The starting design is a 72-residue minibinder that lays two helices across a mostly loop-built, proline-rich patch of a bacterial NIPSNAP family protein. Every structure and effect here comes from computer modelling of the interface, and none is measured.

Target sequence: MFTCVITYEVAPGKTEAFRDYARAWITLVEKYGGTHHGYFSPPLDHETALLPEAAFSFQGLGHPAPPNRGYALFSFPNRKAYETYRTKVGEDALCQQTTARFEEDPCFLRYDRSFSIPISCA

Starting binder: QNPMYVTRKQKENMYRDLQRMNRELERLYRQLKRLKKGGSKAERKAVRRQIRQLTRDYLVLLEKYMDAPVKQ

Folding the sequences together gives this model.
């Protein structure tokens, strides 16, 4: 089992478009054998109050993520399952539609994908 | 290594300015979408110019925000 960790540089003014993109990919990953642990976006203005008060007040307690940063985490049981997902997802109508929308109007400027080993609790 | 330090308040203000710019850009993109349905070419061009300028300003401020360490 491994986890894909993706960081995104969300394009200026495209937070809502990024969230639509993310919702499609949550569905697609789950459909084709992955376990999605979530997408995480920059806050909209009204969501800033949901962040901990310590975000700017205390060194070492935390800060908001960069205002254009998105994240995704999802896992696959093995390399073969991931490669099968990559092949099959390309034939899916939602994937093709989401890809076409992104190519017409990109919601992020760049991304970084890395692979890590999840640590189990037990 | 000679960074431009900012105060905690200045860092917070830059973050809030970036959020304001994001909100305005989202408004401009909605306006452009409406103009694609029924606006003139000149109106679309004017909105695209505003988007380009505000995007440049956002990216300049974002870089400053990301590179500015906070004073103790």
């Amino acid at each position: 089992m491994f986890t894909c960790v993706i960081t995104y540089e969300v394009a200026p003014g495209k937070t809502e478009a990024f969230r639509d993109y993310a919702r499609a990919w949550i569905t697609l990953v789950e459909k084709y054998g992955g376990t999605h642990h979530g997408y995480f976006s920059p806050p909209l203005d009204h969501e800033t109050a949901l962040l901990p008060e310590a975000a700017f007040s205390f060194q070492g307690l935390g800060h908001p993520a960069p205002p254009n940063r998105g994240y995704a985490l999802f896992s696959f049981p093995n390399r073969k399952a991931y490669e099968t997902y990559r092949t099959k997802v390309g034939e899916d109508a939602l994937c093709q539609q989401t890809t076409a929308r992104f190519e017409e109007d990109p919601c992020f400027l760049r991304y970084d994908r890395s692979f890590s080993i999840p640590i189990s609790c037990a | 290594q000679n960074p431009m330090y900012v105060t905690r308040k200045q860092k917070e203000n830059m973050y809030r300015d970036l959020q304001r710019m994001n909100r305005e850009l989202e408004r401009l993109y909605r306006q452009l979408k409406r103009l694609k349905k029924g606006g003139s070419k000149a109106e679309r061009k004017a909105v695209r110019r505003q988007i380009r300028q505000l995007t440049r300003d956002y990216l300049v401020l974002l870089e400053k925000y990301m590179d500015a360490p906070v004073k103790q």

The binder's first helix makes most of the contacts, running from the target's Phe56 and Ser57, past Pro67, to the loop holding Pro12, Gly13 and Lys14. Its second helix rests against the target's Pro12 and Pro66 to Asn68. Each variant is compared with the working design, meaning the best one so far.

## Variant 1: position 29

Our model suggests that p.Tyr29Ile hinders recognition of the target. The binder's Tyr29, on the first helix, lies against the target's Lys14, and with isoleucine the complex cannot be placed reliably. A flat ring may cover lysine's long carbon chain better than a short, branched group does. The starting design stays.

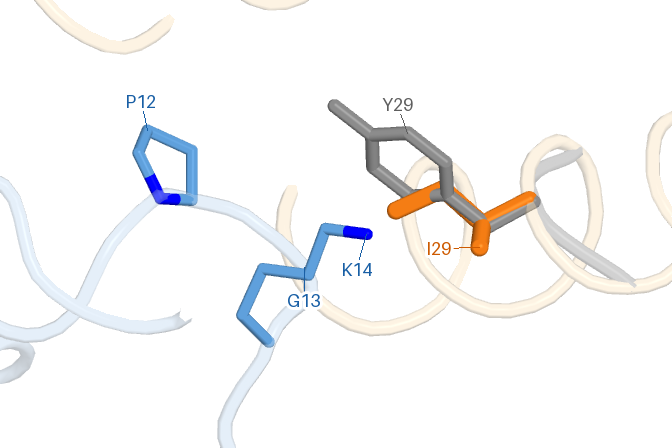
The p.Tyr29Ile edit, overlaid on the earlier pose near target Pro12, Gly13 and Lys14, with the old side chain gray, the new one orange and the target blue. These views use one predicted model apiece and draw its polar contacts as dashes; the text counts only contacts that most of the models share.

## Variant 2: position 22

When you put p.Asn22Asp into the binder, predicted affinity rises. Asn22, on the first helix, hydrogen-bonds to the backbone of the target's Gly13. Aspartate keeps that bond, packs against Gly13 and adds a bond to the target's Thr15, plausibly because a carboxylate is a strong acceptor of nearly the same size.

Elsewhere, the binder's Tyr15 and Gln19 gain backbone bonds to the target's Ala65 and Pro43 respectively, while its Leu59 slips away from Pro12. This becomes the working design.

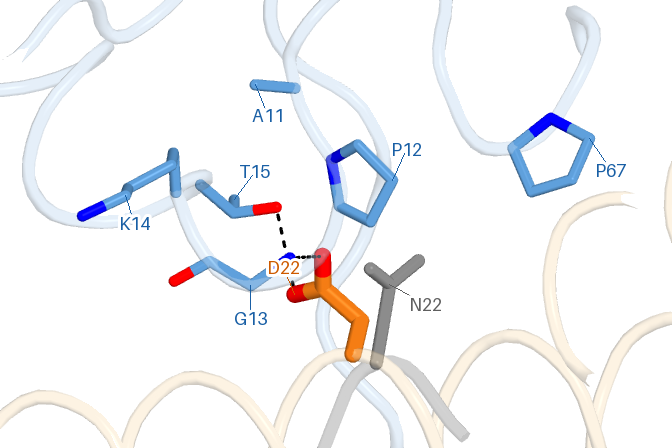
The p.Asn22Asp edit beside target Gly13, Lys14 and Thr15.

## Variant 3: positions 22 and 65

The note on p.Asp22His with p.Tyr65Phe reads: probably a much worse binder, by prediction. No dependable arrangement emerges. Histidine replaces the carboxylate bonded to the target's Gly13 and Thr15, while phenylalanine removes a hydroxyl from the second-helix ring on the target's Pro67. I suspect the lost carboxylate, but the pair cannot separate the two, and both are dropped.

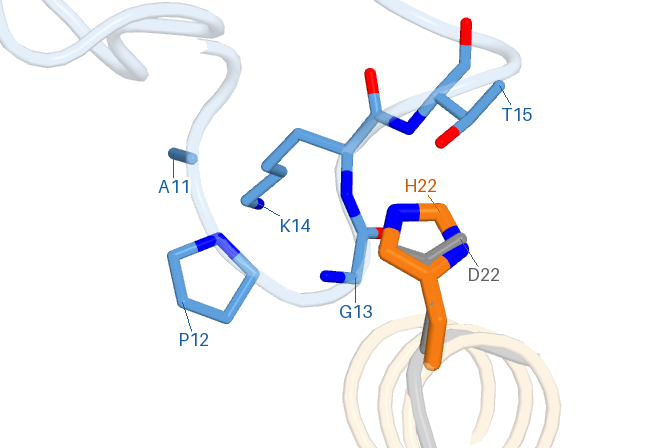
The p.Asp22His edit, overlaid on the earlier pose near target Gly13 and Thr15.

## Variant 4: positions 8 and 26

With p.Arg8Lys and p.Glu26Leu modifying the binder, its computed affinity falls. On the first helix, Arg8 lies against the target's Phe56 and Ser57, and Glu26 against the target's Glu16. Leucine removes a like-charge pairing, which sounds helpful, yet the variant has no trustworthy pose to explain the result. Neither edit is kept.

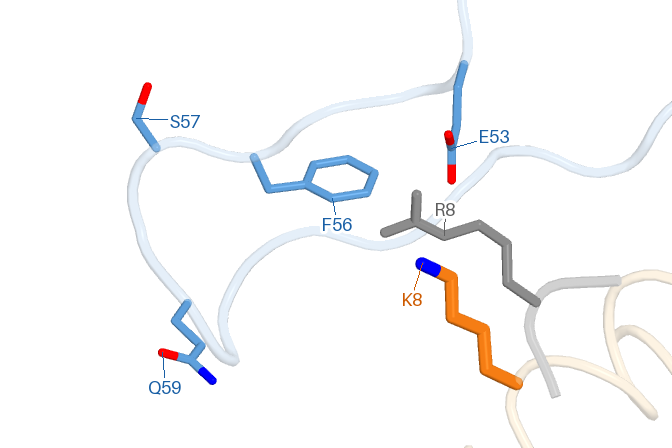
The p.Arg8Lys edit near target Phe56, Ser57 and Gln59.

## Variant 5: positions 22 and 59

The model suggests that p.Asp22His with p.Leu59Met severely hinders recognition. The binder's Leu59, on the second helix, only grazes the target's Pro12, whereas Asp22 holds two hydrogen bonds. The new placement is uncertain, but a second large drop with histidine suggests that its ring fits poorly against the target's Gly13 loop. Both edits are discarded.

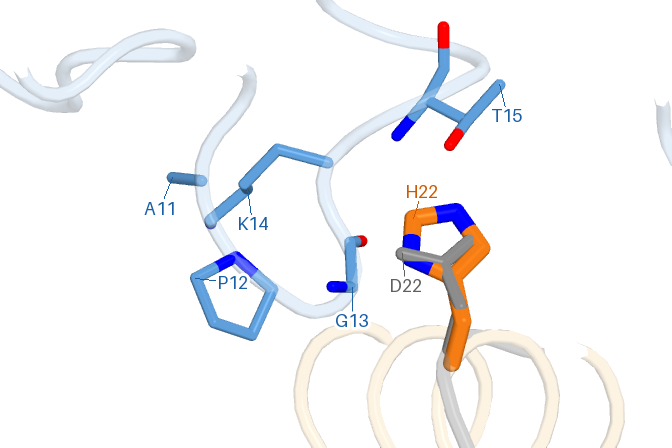
The p.Asp22His edit, superimposed on the earlier pose beside target Pro12 through Thr15.

## Variant 6: positions 15 and 22

Put p.Tyr15Leu and p.Asp22His into the binder, and predicted affinity falls sharply. The binder's Tyr15 nestles among the target's Pro43, Phe56, Pro64 and Pro67 and bonds to the Ala65 backbone. Leucine has neither the ring nor the hydroxyl, and no convincing complex forms. With histidine also present, leucine's share is unknown. The working design stands.

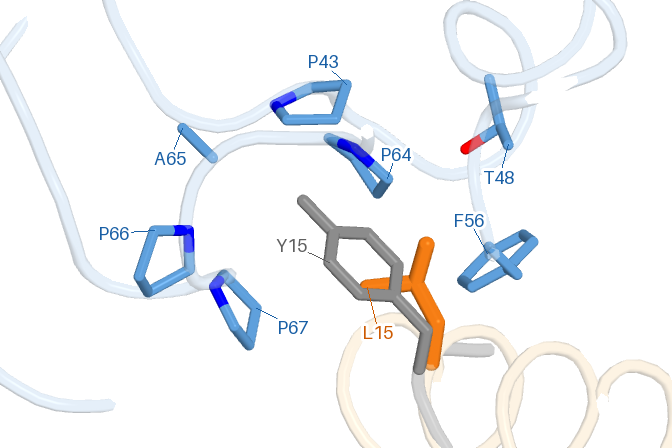
The p.Tyr15Leu edit, overlaid on the earlier pose among target Pro43, Phe56, Pro64, Ala65 and Pro67.

## Variant 7: positions 19 and 20

For p.Gln19Asn with p.Arg20His, the forecast is probably a worse binder. The binder's Gln19 bonds to the target's Thr48 and Pro43 backbone and packs on Asp45. Asparagine, one carbon shorter, only brushes them, so reach seems to matter. Arg20 has no lasting contact, and histidine merely skims the target's Asp45. The binder's Tyr15 also loses its bond to Ala65. Neither edit carries forward.

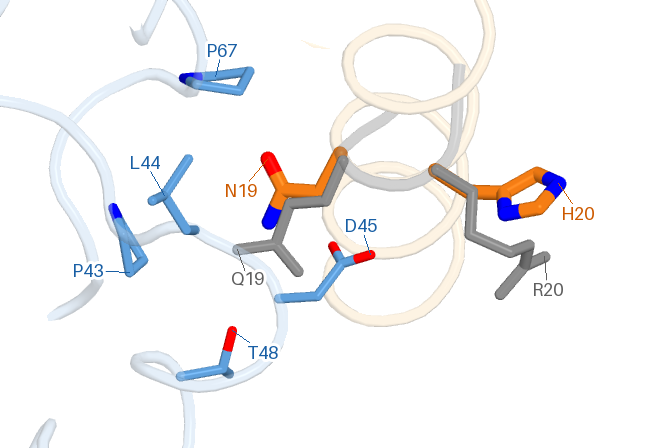
The p.Gln19Asn and p.Arg20His edits near target Pro43, Asp45 and Thr48.

## Variant 8: positions 26 and 29

Through p.Glu26Lys and p.Tyr29Leu, the binder's modelled affinity falls steeply. Lysine could in principle pair with the target's Glu16, but leucine simultaneously removes the ring lying on the target's Lys14. The model finds no reliable fit, so any benefit from reversing the charge stays unseen. Both are dropped.

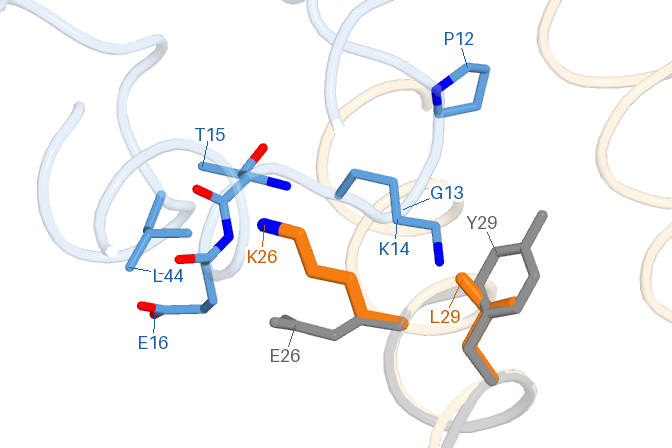
The p.Glu26Lys and p.Tyr29Leu edits, overlaid on the earlier pose near target Lys14 and Glu16.

## Variant 9: positions 29 and 59

Our model suggests that p.Tyr29Arg with p.Leu59Met greatly weakens recognition. Arginine puts a positive charge where tyrosine meets the target's positive Lys14, and methionine replaces a leucine with little hold on the target's Pro12. Losing the ring, perhaps compounded by repulsion, is my guess, though the pose is too uncertain to check. The working design is unchanged.

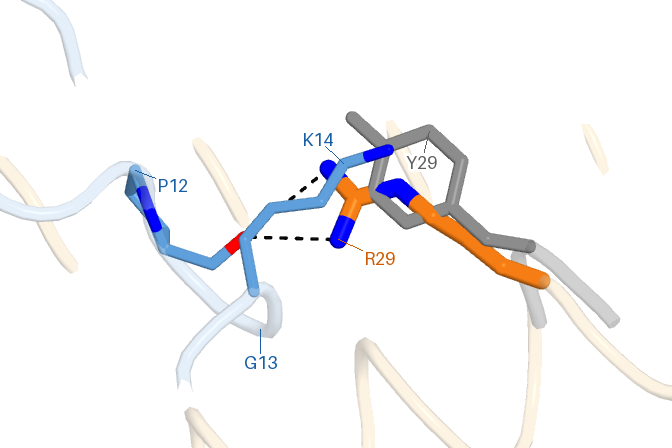
The p.Tyr29Arg edit beside target Pro12, Gly13 and Lys14.

## Variant 10: positions 15 and 26

When you introduce p.Tyr15Gln and p.Glu26Arg, expected affinity falls, and the binder's placement becomes unclear. Glutamine can hydrogen-bond but probably cannot match a ring's packing among the target's prolines and Phe56. Arginine offers an opposite charge to the target's Glu16, yet the pair still loses and is set aside.

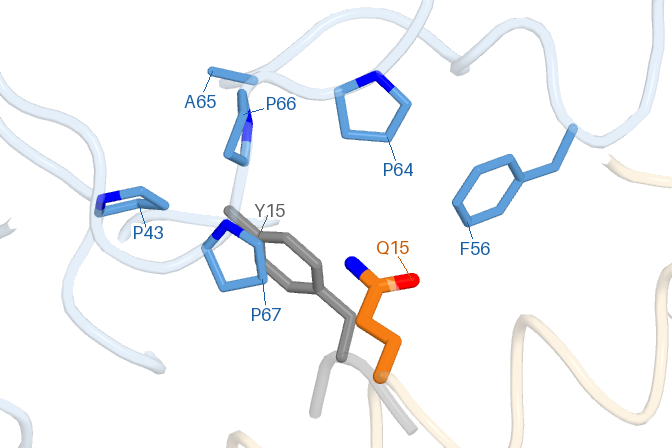
The p.Tyr15Gln edit among target Pro43, Phe56, Pro64 and Pro67.

## Variant 11: positions 18 and 29

The entry for p.Leu18Ser with p.Tyr29Asp: probably a far worse binder, according to the model. Serine strips away the greasy first-helix side chain covering the target's Pro67. Aspartate might attract the target's Lys14, but offers little of tyrosine's surface. No credible pose results, possibly because two packing contacts go at once. Neither is retained.

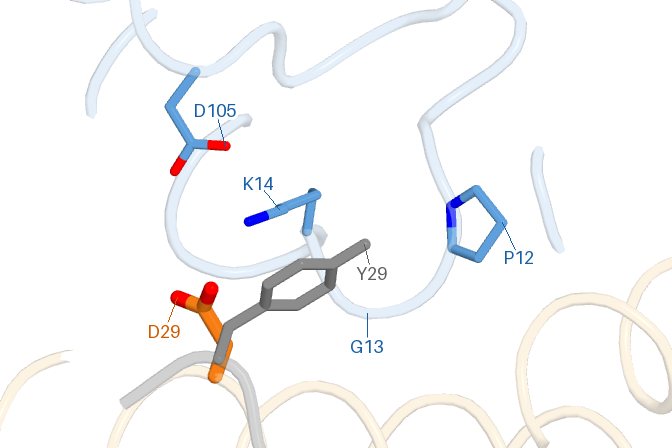
The p.Tyr29Asp edit near target Gly13, Lys14 and Asp105.

## Variant 12: positions 12 and 26

With the binder changed by p.Glu12Arg and p.Glu26Trp, predicted affinity drops heavily. Its Glu12 rests on the target's Phe56, and its Glu26 on Glu16. Both replacements are bulkier and remove negative charge, but without a dependable structure the cause remains open. Both glutamates stay.

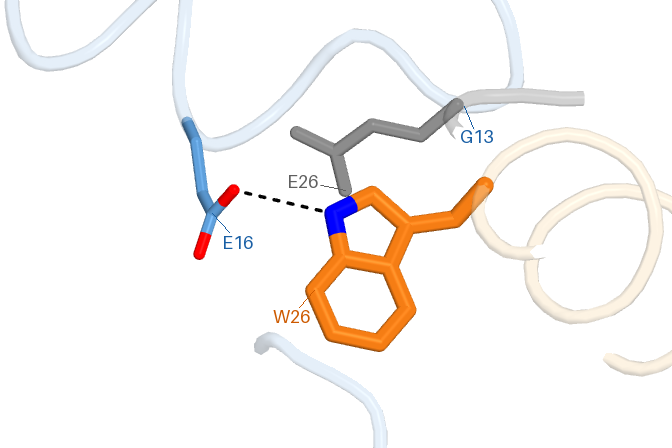
The p.Glu26Trp edit beside target Gly13 and Glu16.

## Variant 13: positions 22 and 29

The model suggests that p.Asp22Gly with p.Tyr29Gln badly hinders recognition. Glycine has no side chain to bond with the target's Gly13 and Thr15, and tends to loosen helices. Glutamine removes the ring from the target's Lys14. The complex is left unresolved, plausibly because two holds on one loop weaken together. Both edits are rejected.

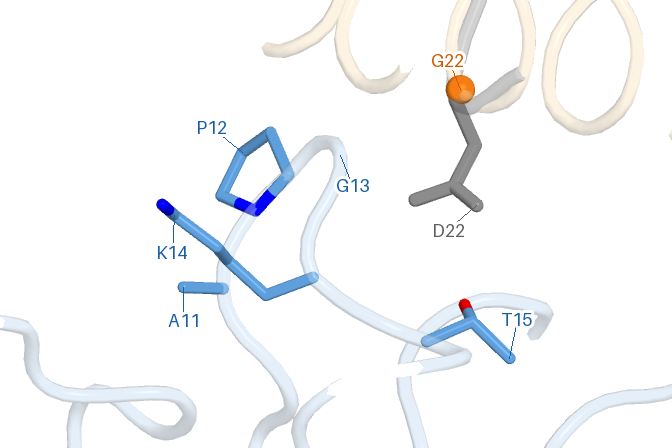
The p.Asp22Gly edit, overlaid on the earlier pose near target Gly13 and Thr15.

## Variant 14: positions 8 and 59

Put p.Arg8Asn and p.Leu59Phe into the binder, and computed affinity rises. Asparagine trades arginine's packing on the target's Phe56 and Ser57 for a hydrogen bond to the Ser57 backbone. Phenylalanine packs against the target's Pro12, which leucine only grazed, and reaches Leu109, suggesting that it fills spare room. Either could drive the gain, and both enter the working design.

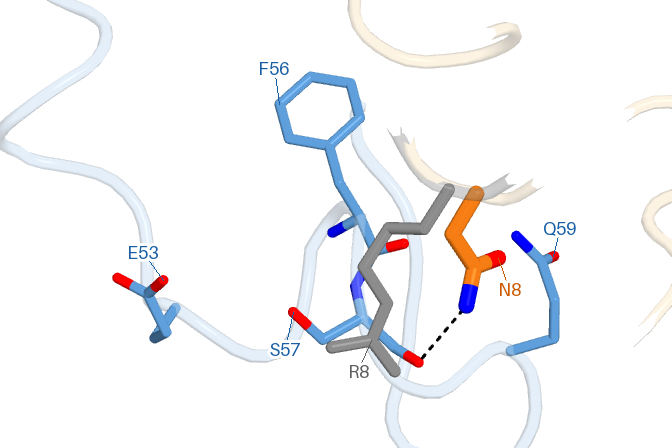
The p.Arg8Asn edit near target Phe56, Ser57 and Gln59.

## Variant 15: positions 15 and 19

The note on p.Tyr15Trp with p.Gln19Arg reads: probably a better binder, by prediction. Tryptophan keeps tyrosine's packing partners and its bond to the target's Ala65 backbone, and adds Thr48. Arginine gives up glutamine's contacts with the target's Asp45 and Thr48, but packs along Pro42, Pro43 and Pro67 and bonds to Thr15 and the Pro43 and Pro67 backbones.

Broad rings suit proline surfaces, and arginine has several donors for backbone carbonyls, so both may contribute. The binder's Glu26 also gains a bond to the target's Glu16 backbone. Both edits join the working design.

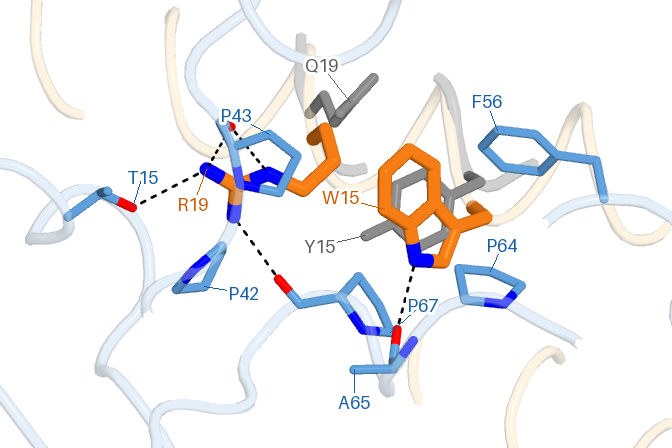
The p.Tyr15Trp and p.Gln19Arg edits among target Thr15, Pro43, Phe56, Ala65 and Pro67.

## Variant 16: position 31

With p.Gln31Glu modifying the binder, its predicted affinity holds about steady. Neither residue at this first-helix position makes lasting contact with the target, which probably explains why the added charge matters little. Gln31 stays.

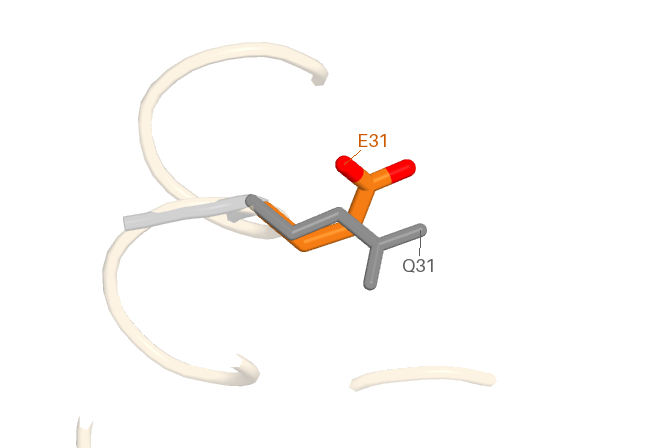
The p.Gln31Glu edit, with no target residue near enough to draw.

## Variant 17: positions 4 and 65

Our model suggests that p.Met4Ile with p.Tyr65Phe hinders recognition. Position 4, in the binder's opening loop, has no steady target contact either way. Phe65 keeps tyrosine's contact with the target's Pro67 and adds Phe56, but the binder's Asn8, Lys11 and Val70 all lose their packing on the target's Phe58. That loss may outweigh the gain, though either edit could cause it. Neither is kept.

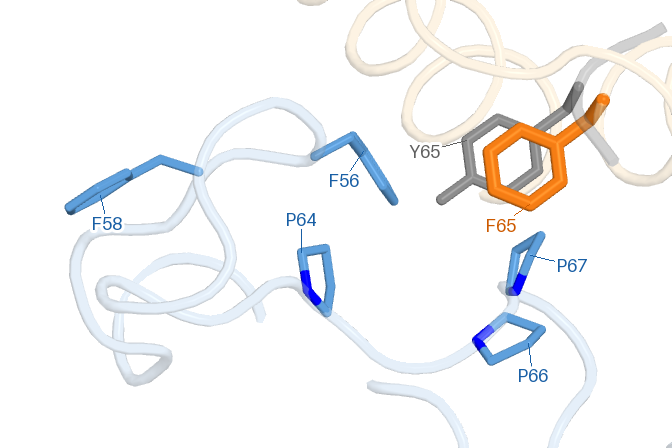
The p.Tyr65Phe edit near target Phe56, Phe58 and Pro67.

## Variant 18: position 66

When you put p.Met66Glu into the binder, modelled affinity is about unchanged. The second helix's Met66 packs on the target's Pro66, and glutamate lets that contact go, so it appears dispensable. With no clear gain, methionine stays.

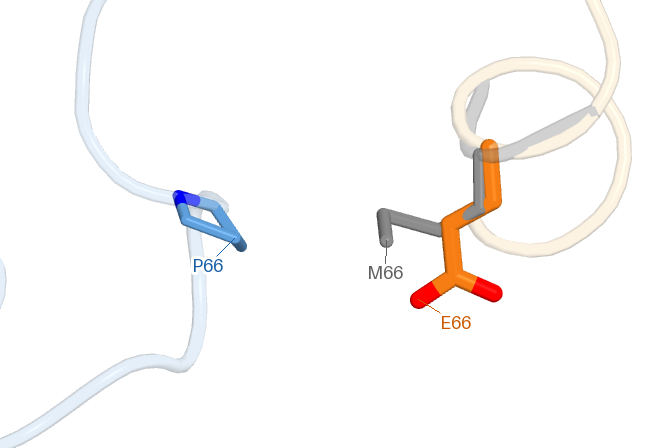
The p.Met66Glu edit beside target Pro66.

## What this target wants

The best design is variant 15, carrying p.Arg8Asn, p.Tyr15Trp, p.Gln19Arg, p.Asn22Asp and p.Leu59Phe. It is predicted to bind far better than the start, with a confidently modelled interface.

Final binder: QNPMYVTNKQKENMWRDLRRMDRELERLYRQLKRLKKGGSKAERKAVRRQIRQLTRDYFVLLEKYMDAPVKQ

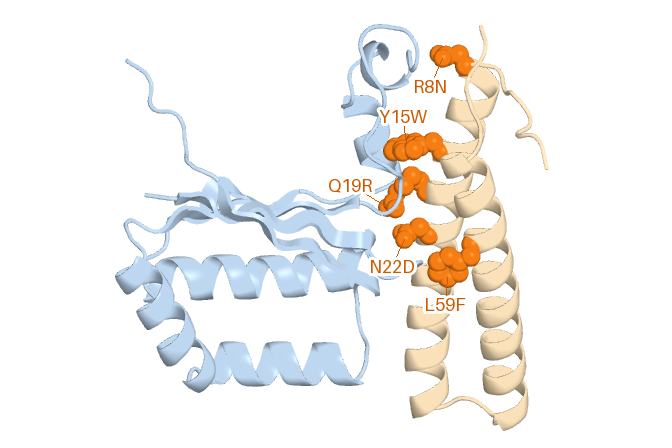
The whole final complex, target pale blue and binder pale orange, with side chains that differ from the start as orange spheres.

The predictions favor a large aromatic at binder position 15, among the target's prolines and Phe56, and a long hydrogen-bond donor at 19. They favor aspartate at 22, facing the target's Gly13 and Thr15, which is the only gain isolated to one edit. Tyrosine is preferred at 29, against the target's Lys14. Asparagine at 8 for backbone bonding and phenylalanine at 59 for packing on the target's Pro12 and Leu109 are supported as a pair. Packing on the target's Pro67 and Phe58 looks worth preserving, while binder positions 31 and 66 tolerate glutamate.

The predictions disfavor removing the ring at 15 or 29, shortening 19, and placing histidine or glycine at 22, although most of that evidence comes from paired edits. Nor do they support replacing the binder's Glu26 just because it sits near the target's Glu16: every variant that does so fares worse, though always alongside another edit.